Biochemist: The target is a DUF1694 domain-containing protein from Eubacteriales: MSGSPELKRDEKSNYLGEFRERIIRILSKKQVAQSFIYPEIIEALNHKQSSRMLINGELRDQLTDKYIALARQIAKPYTVINDPGLKGETGLVVVSDQAVDIDDIEVKTRESE

The starting binder is a nanobody: QVQLVETGGGSVQAGDSLTLSCAASERISGLFELGWYRQVPGKEREPVAALQVRDGTTNYADSVEGRFTISRDNAKNTMYLRMSSLKPEDTAVYYCAAILIGSDRRAYAYWGQGTQVTVSS

The predicted pose of the binder on its target:
Amino acid sequence: MSGSPELKRDEKSNYLGEFRERIIRILSKKQVAQSFIYPEIIEALNHKQSSRMLINGELRDQLTDKYIALARQIAKPYTVINDPGLKGETGLVVVSDQAVDIDDIEVKTRESE
Amino acid sequence: QVQLVETGGGSVQAGDSLTLSCAASERISGLFELGWYRQVPGKEREPVAALQVRDGTTNYADSVEGRFTISRDNAKNTMYLRMSSLKPEDTAVYYCAAILIGSDRRAYAYWGQGTQVTVSS
């Protein structure tokens, strides 16, 4: 792990306070607000290195309850992050306790060529 | 390992009603979430309706709220999407979906093969 503390702080603000190299999968606030559970989050929570799920506390309970219920039923720890210093549009992350260095962490919202 | 099979798709005129059915190979009362999605060619699959099995809570996409109803019949092991006041923009392939929490305490998502709904003006 390298970089200045200031660079690490900026990076973590986009991932609900977690290091980028530990992120398995991420959803935006708009994606969390959808009426269904993204299958990619199911895959991430099943990942052998996943340790917990972080949820942006800015989202209303009606929007996050489905992910919290899922985490509880599969016995995955979760944390609701209430930090006004966070930036960006991240609504949910699935993280590891260790570096996993996954490149493709975003869920695609349109077909790519 | 849940197999889902949609039936009930077809061609109708704007304003008509249509009910889709989805038969499941596992007891739907034991699933975590039931849902319907739709896809127009060249676009991403979008959610239409979801039902949380634990408490019966239903959610709908804004574009179908008030017109579509998700429901289930546990005895027939079937979920439904009742669509009323259909519009040409509802034309899509409709998929049923389910989330299962396995005995290994892992979550699994399953999808049907899809059924075409075409709404003519």

Where do they meet?

Structural biologist: At the target's S35–I37 loop, helical residues including I42, N46, A69, L70 and Q73, and its C-terminal tail. Numbering is sequential along each chain, without an antibody scheme. Every structure and binding effect here is computed rather than measured.

Biochemist: The first step is F32->L in CDR1, where the ring rests against target I37, A69, L70 and Q73. What happens?

Structural biologist: Predicted affinity is lower, and the binder cannot be placed reliably. Leucine probably lacks the breadth to span that patch. The starting design remains our template, the best so far.

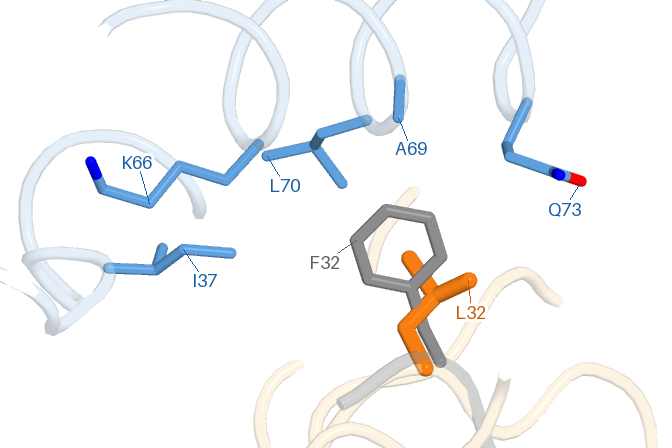
F32->L, with the old side chain gray, the new one orange, and target I37, A69, L70 and Q73 blue. Here and below, any dashes link polar atoms that lie close in one sampled model; the text goes by what most predictions agree on, which may be fewer bonds.

Biochemist: In CDR3, A107 touches target I42, and its backbone hydrogen-bonds to target N46. What about A107->T?

Structural biologist: It lowers predicted affinity and leaves the binding geometry uncertain. A branched side chain may crowd a spot where the backbone approaches the target closely.

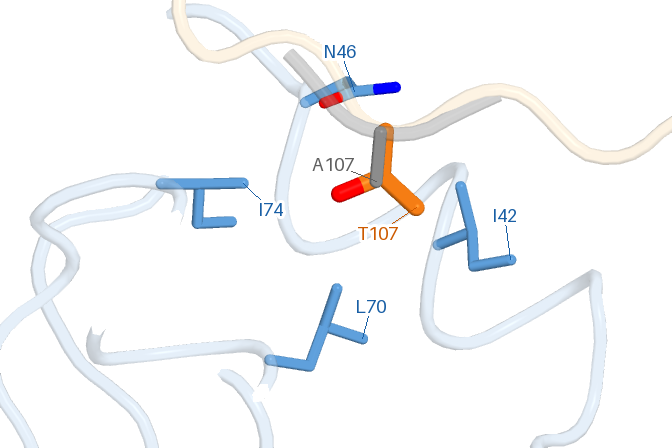
A107->T laid onto the earlier design's pose, with target I42, N46, L70 and I74.

Biochemist: And A107->W, at that same contact with target I42?

Structural biologist: Again predicted affinity is lower, with no dependable placement. Both replacements are larger than alanine, which suggests limited room. A107 stays.

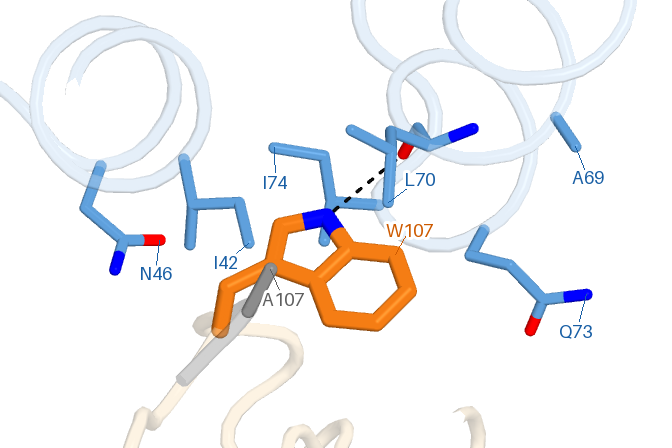
A107->W with target I42, N46, L70 and I74.

Biochemist: R105 in CDR3 hydrogen-bonds to the backbone of target Q73 and lies against I74. What does R105->G do?

Structural biologist: Predicted affinity is higher, so this becomes the template. Glycine only grazes those residues, and binder R106 loses its hydrogen bond to the target's N46 backbone. However, binder E33 gains one to the target's I37 backbone, and binder E44 forms a salt bridge with target K108. A more flexible loop may let the whole nanobody settle differently.

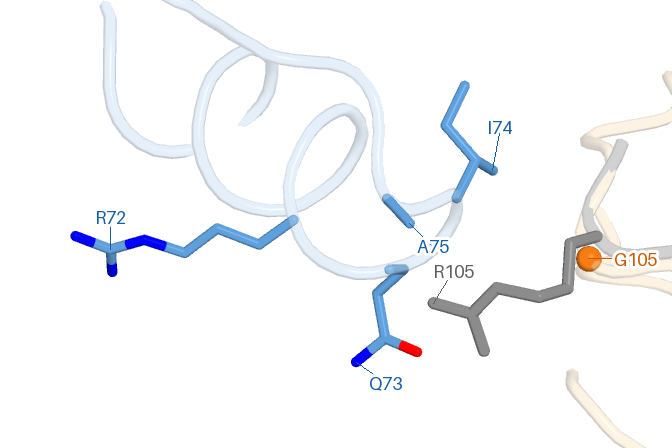
R105->G with target Q73 and I74.

Biochemist: A109, also in CDR3, just brushes target I42. How does A109->F fare?

Structural biologist: Predicted affinity is essentially unchanged, so the template keeps alanine. The ring meets target P39 and I42, and binder R106 regains its hydrogen bond, but binder E33 loses its own. The gains and loss may cancel.

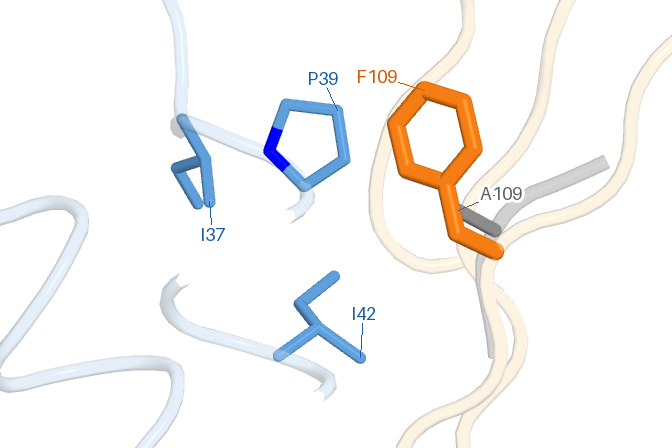
A109->F with target I37, P39 and I42.

Biochemist: What about F32->L on this template, where the ring still contacts target I37, A69, L70 and Q73?

Structural biologist: Predicted affinity is much lower, and no trustworthy arrangement emerges. The need for a broad ring seems to persist with G105 present.

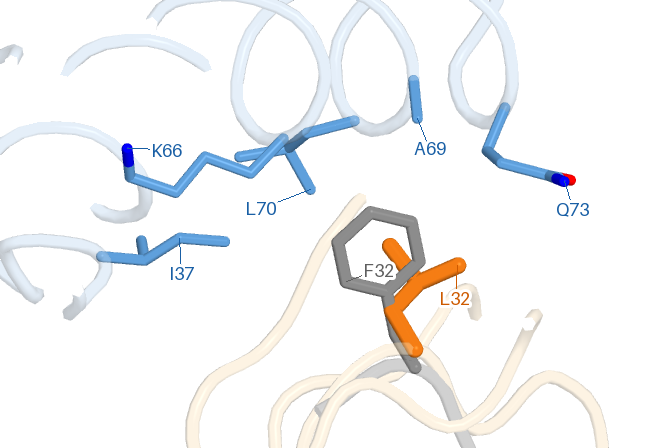
F32->L with target I37, A69, L70 and Q73.

Biochemist: L31 in CDR1 has no consistent contact with the target. What comes of L31->A?

Structural biologist: Much higher predicted affinity, and A31 joins the template. Alanine makes no steady contact either. Binder E33 now leans on target F36, while binder I101 loses contact with target I74. Those shifts hardly explain so large an effect; perhaps the smaller side chain helps CDR1 position its neighbors, F32 and E33.

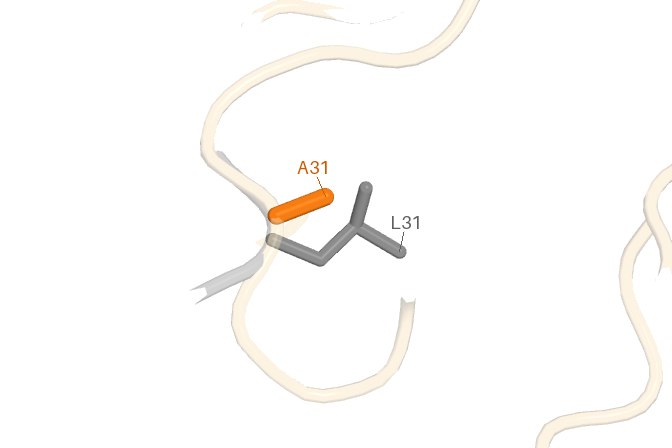
L31->A, with no target residue close enough to be drawn.

Biochemist: Binder A109 now lightly touches target P39 and I42. What does A109->F give here?

Structural biologist: This time predicted affinity is higher, and F109 is carried forward. The ring settles against both residues. Binder E33 gives up its contact with target F36 but keeps its hydrogen bond, which may explain the difference from before. A substitution's value can depend on the rest of the sequence.

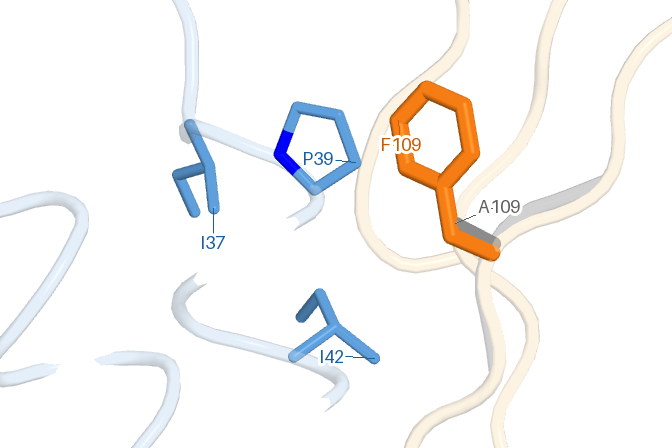
A109->F with target I37, P39 and I42.

Biochemist: Then F109->I, replacing the ring that covers target P39 and I42?

Structural biologist: That step makes predicted affinity much lower. Isoleucine retains only P39, and binder E33's hydrogen bond disappears. Though hydrophobic, it is probably too short to bridge both target residues.

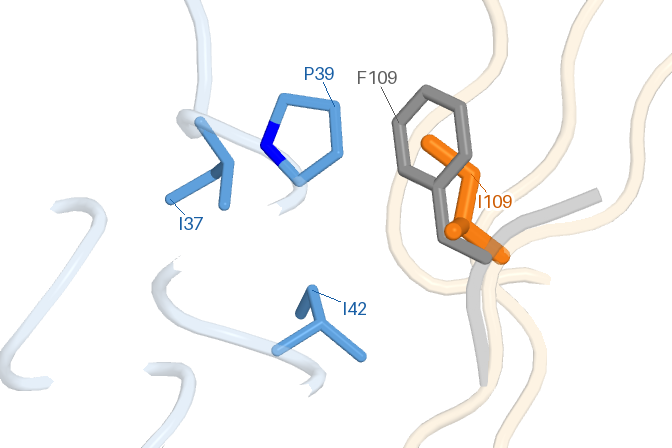
F109->I with target I37, P39 and I42.

Biochemist: Over in CDR2, R54 sits against target A69. What about R54->H?

Structural biologist: Predicted affinity comes out lower, so arginine stays. Histidine still touches A69, leaving the result unexplained by contacts. Arginine's reach or positive charge might matter near target D65.

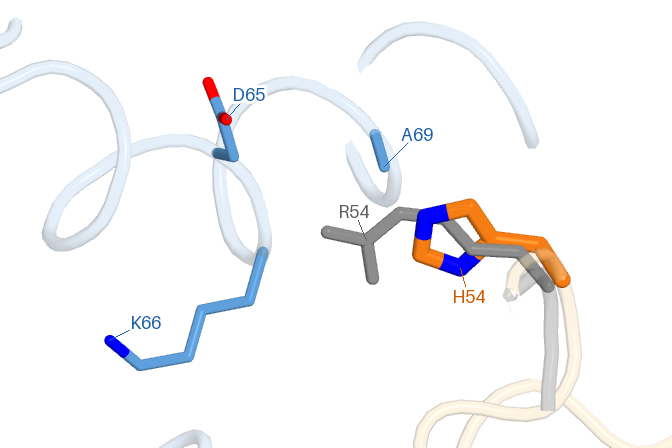
R54->H with target D65, K66 and A69.

Biochemist: E33 in CDR1 hydrogen-bonds to the backbone of target I37. What follows from E33->L?

Structural biologist: Far lower predicted affinity. Leucine scarcely reaches I37, and its side chain cannot accept a hydrogen bond. Although I37 is hydrophobic, its backbone apparently needs a polar partner, and the template keeps glutamate.

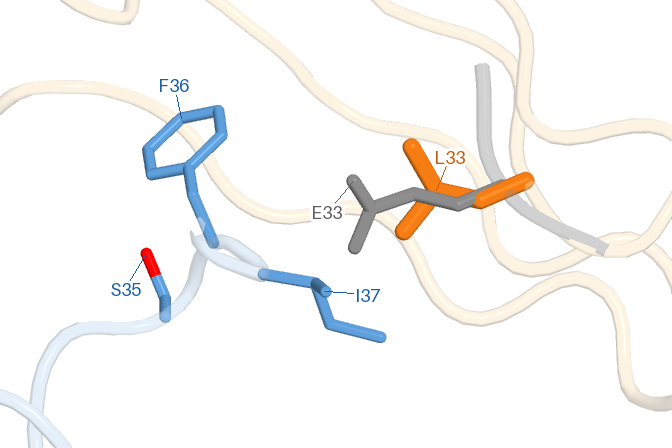
E33->L with target S35, F36 and I37.

Biochemist: How about F32->Y, in the patch formed by target I37, A69, L70 and Q73?

Structural biologist: Predicted affinity is about the same, and F32 remains. Tyrosine keeps the packing except against Q73, and adds hydrogen bonds to the backbone of target K66 and L70. The ring seems to be what matters; the new bonds may only repay the cost of taking the hydroxyl out of water.

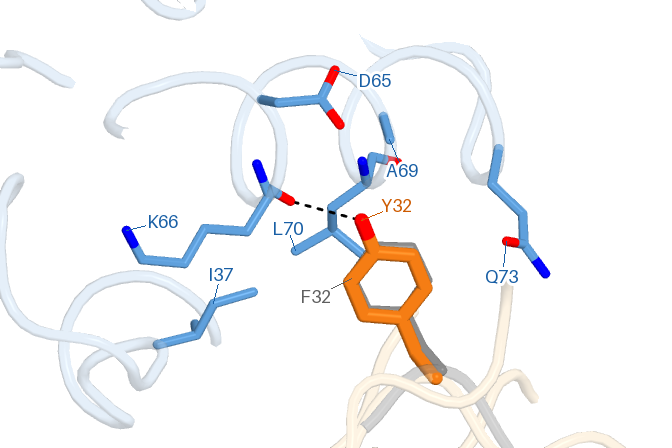
F32->Y with target I37, K66, A69, L70 and Q73.

Biochemist: R106 in CDR3 now skims target N46 and I74. Does R106->S change anything?

Structural biologist: Predicted affinity holds roughly level, and the template is unchanged. Serine makes the same glancing contacts, so arginine's length and charge probably contribute little here.

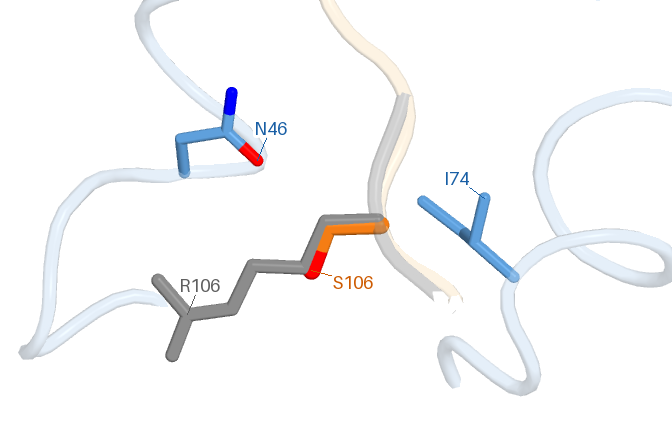
R106->S with target N46 and I74.

Biochemist: And F109->Y, adding a hydroxyl to the ring on target P39 and I42?

Structural biologist: Predicted affinity is lower with tyrosine. It holds P39 but loses I42, possibly because accommodating the polar hydroxyl displaces the ring.

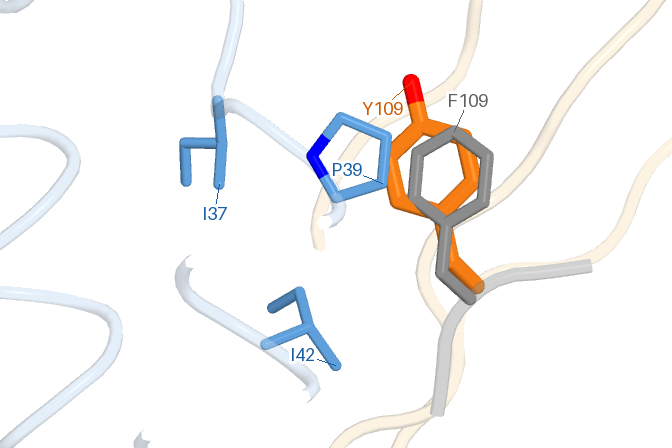
F109->Y with target I37, P39 and I42.

Biochemist: The template still has phenylalanine against target P39 and I42, then. What does F109->L do?

Structural biologist: It leaves predicted affinity much lower. Leucine keeps only P39, binder A107 also loses its packing against target I42, and binder E33 loses its hydrogen bond. As with isoleucine, a smaller aliphatic group seems unable to stand in for the ring.

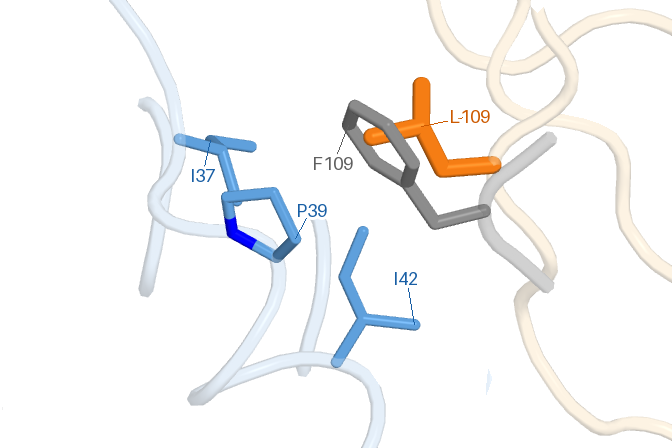
F109->L with target I37, P39 and I42.

Biochemist: G105 in CDR3 makes only faint contact with target I74. How does G105->W turn out?

Structural biologist: Predicted affinity is far lower, and the binder's position becomes uncertain. Since glycine also outperforms arginine, this part of the loop probably favors minimal bulk or glycine's backbone freedom.

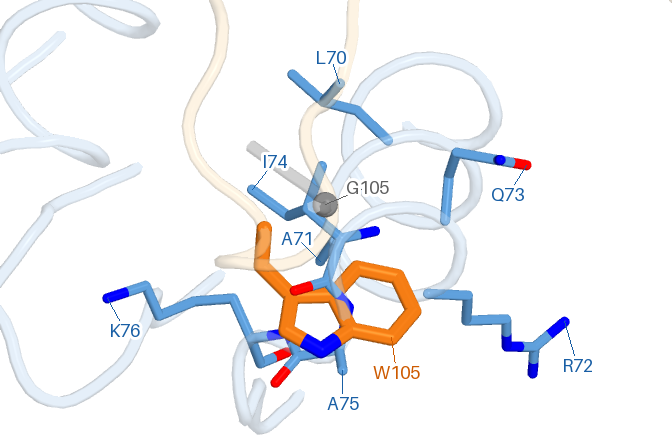
G105->W laid onto the earlier design's pose, with target R72, Q73, I74 and A75.

Biochemist: Which design is best overall?

Structural biologist: L31->A + R105->G + A109->F, whose predicted affinity is much higher than the starting design's and whose interface is modelled with confidence. Its sequence is: QVQLVETGGGSVQAGDSLTLSCAASERISGAFELGWYRQVPGKEREPVAALQVRDGTTNYADSVEGRFTISRDNAKNTMYLRMSSLKPEDTAVYYCAAILIGSDGRAYFYWGQGTQVTVSS

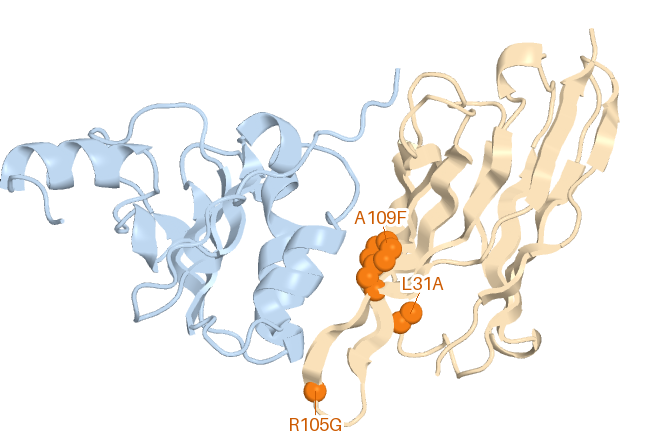
The whole final complex, with the target pale blue, the binder pale orange, and the side chains that differ from the start as orange spheres.

Biochemist: So what does this target want from a binder?

Structural biologist: The predictions favor aromatic rings on its hydrophobic patches: phenylalanine or tyrosine at binder position 32 against target I37, A69 and L70, and phenylalanine at binder position 109 across target P39 and I42. Alongside them, binder E33 supplies a hydrogen bond to the target's I37 backbone.

They also favor small binder residues at A31, G105 and A107, and arginine over histidine at 54, while position 106 tolerates serine. Binder E44 pairs with target K108, binder P47 and A50 meet target F36, and binder I99 lies against target I37 and I42, though no substitution tests those positions.

In the binder, the predictions argue against leucine at 32 or 33, isoleucine, leucine or tyrosine at 109, and added bulk at 105 or 107.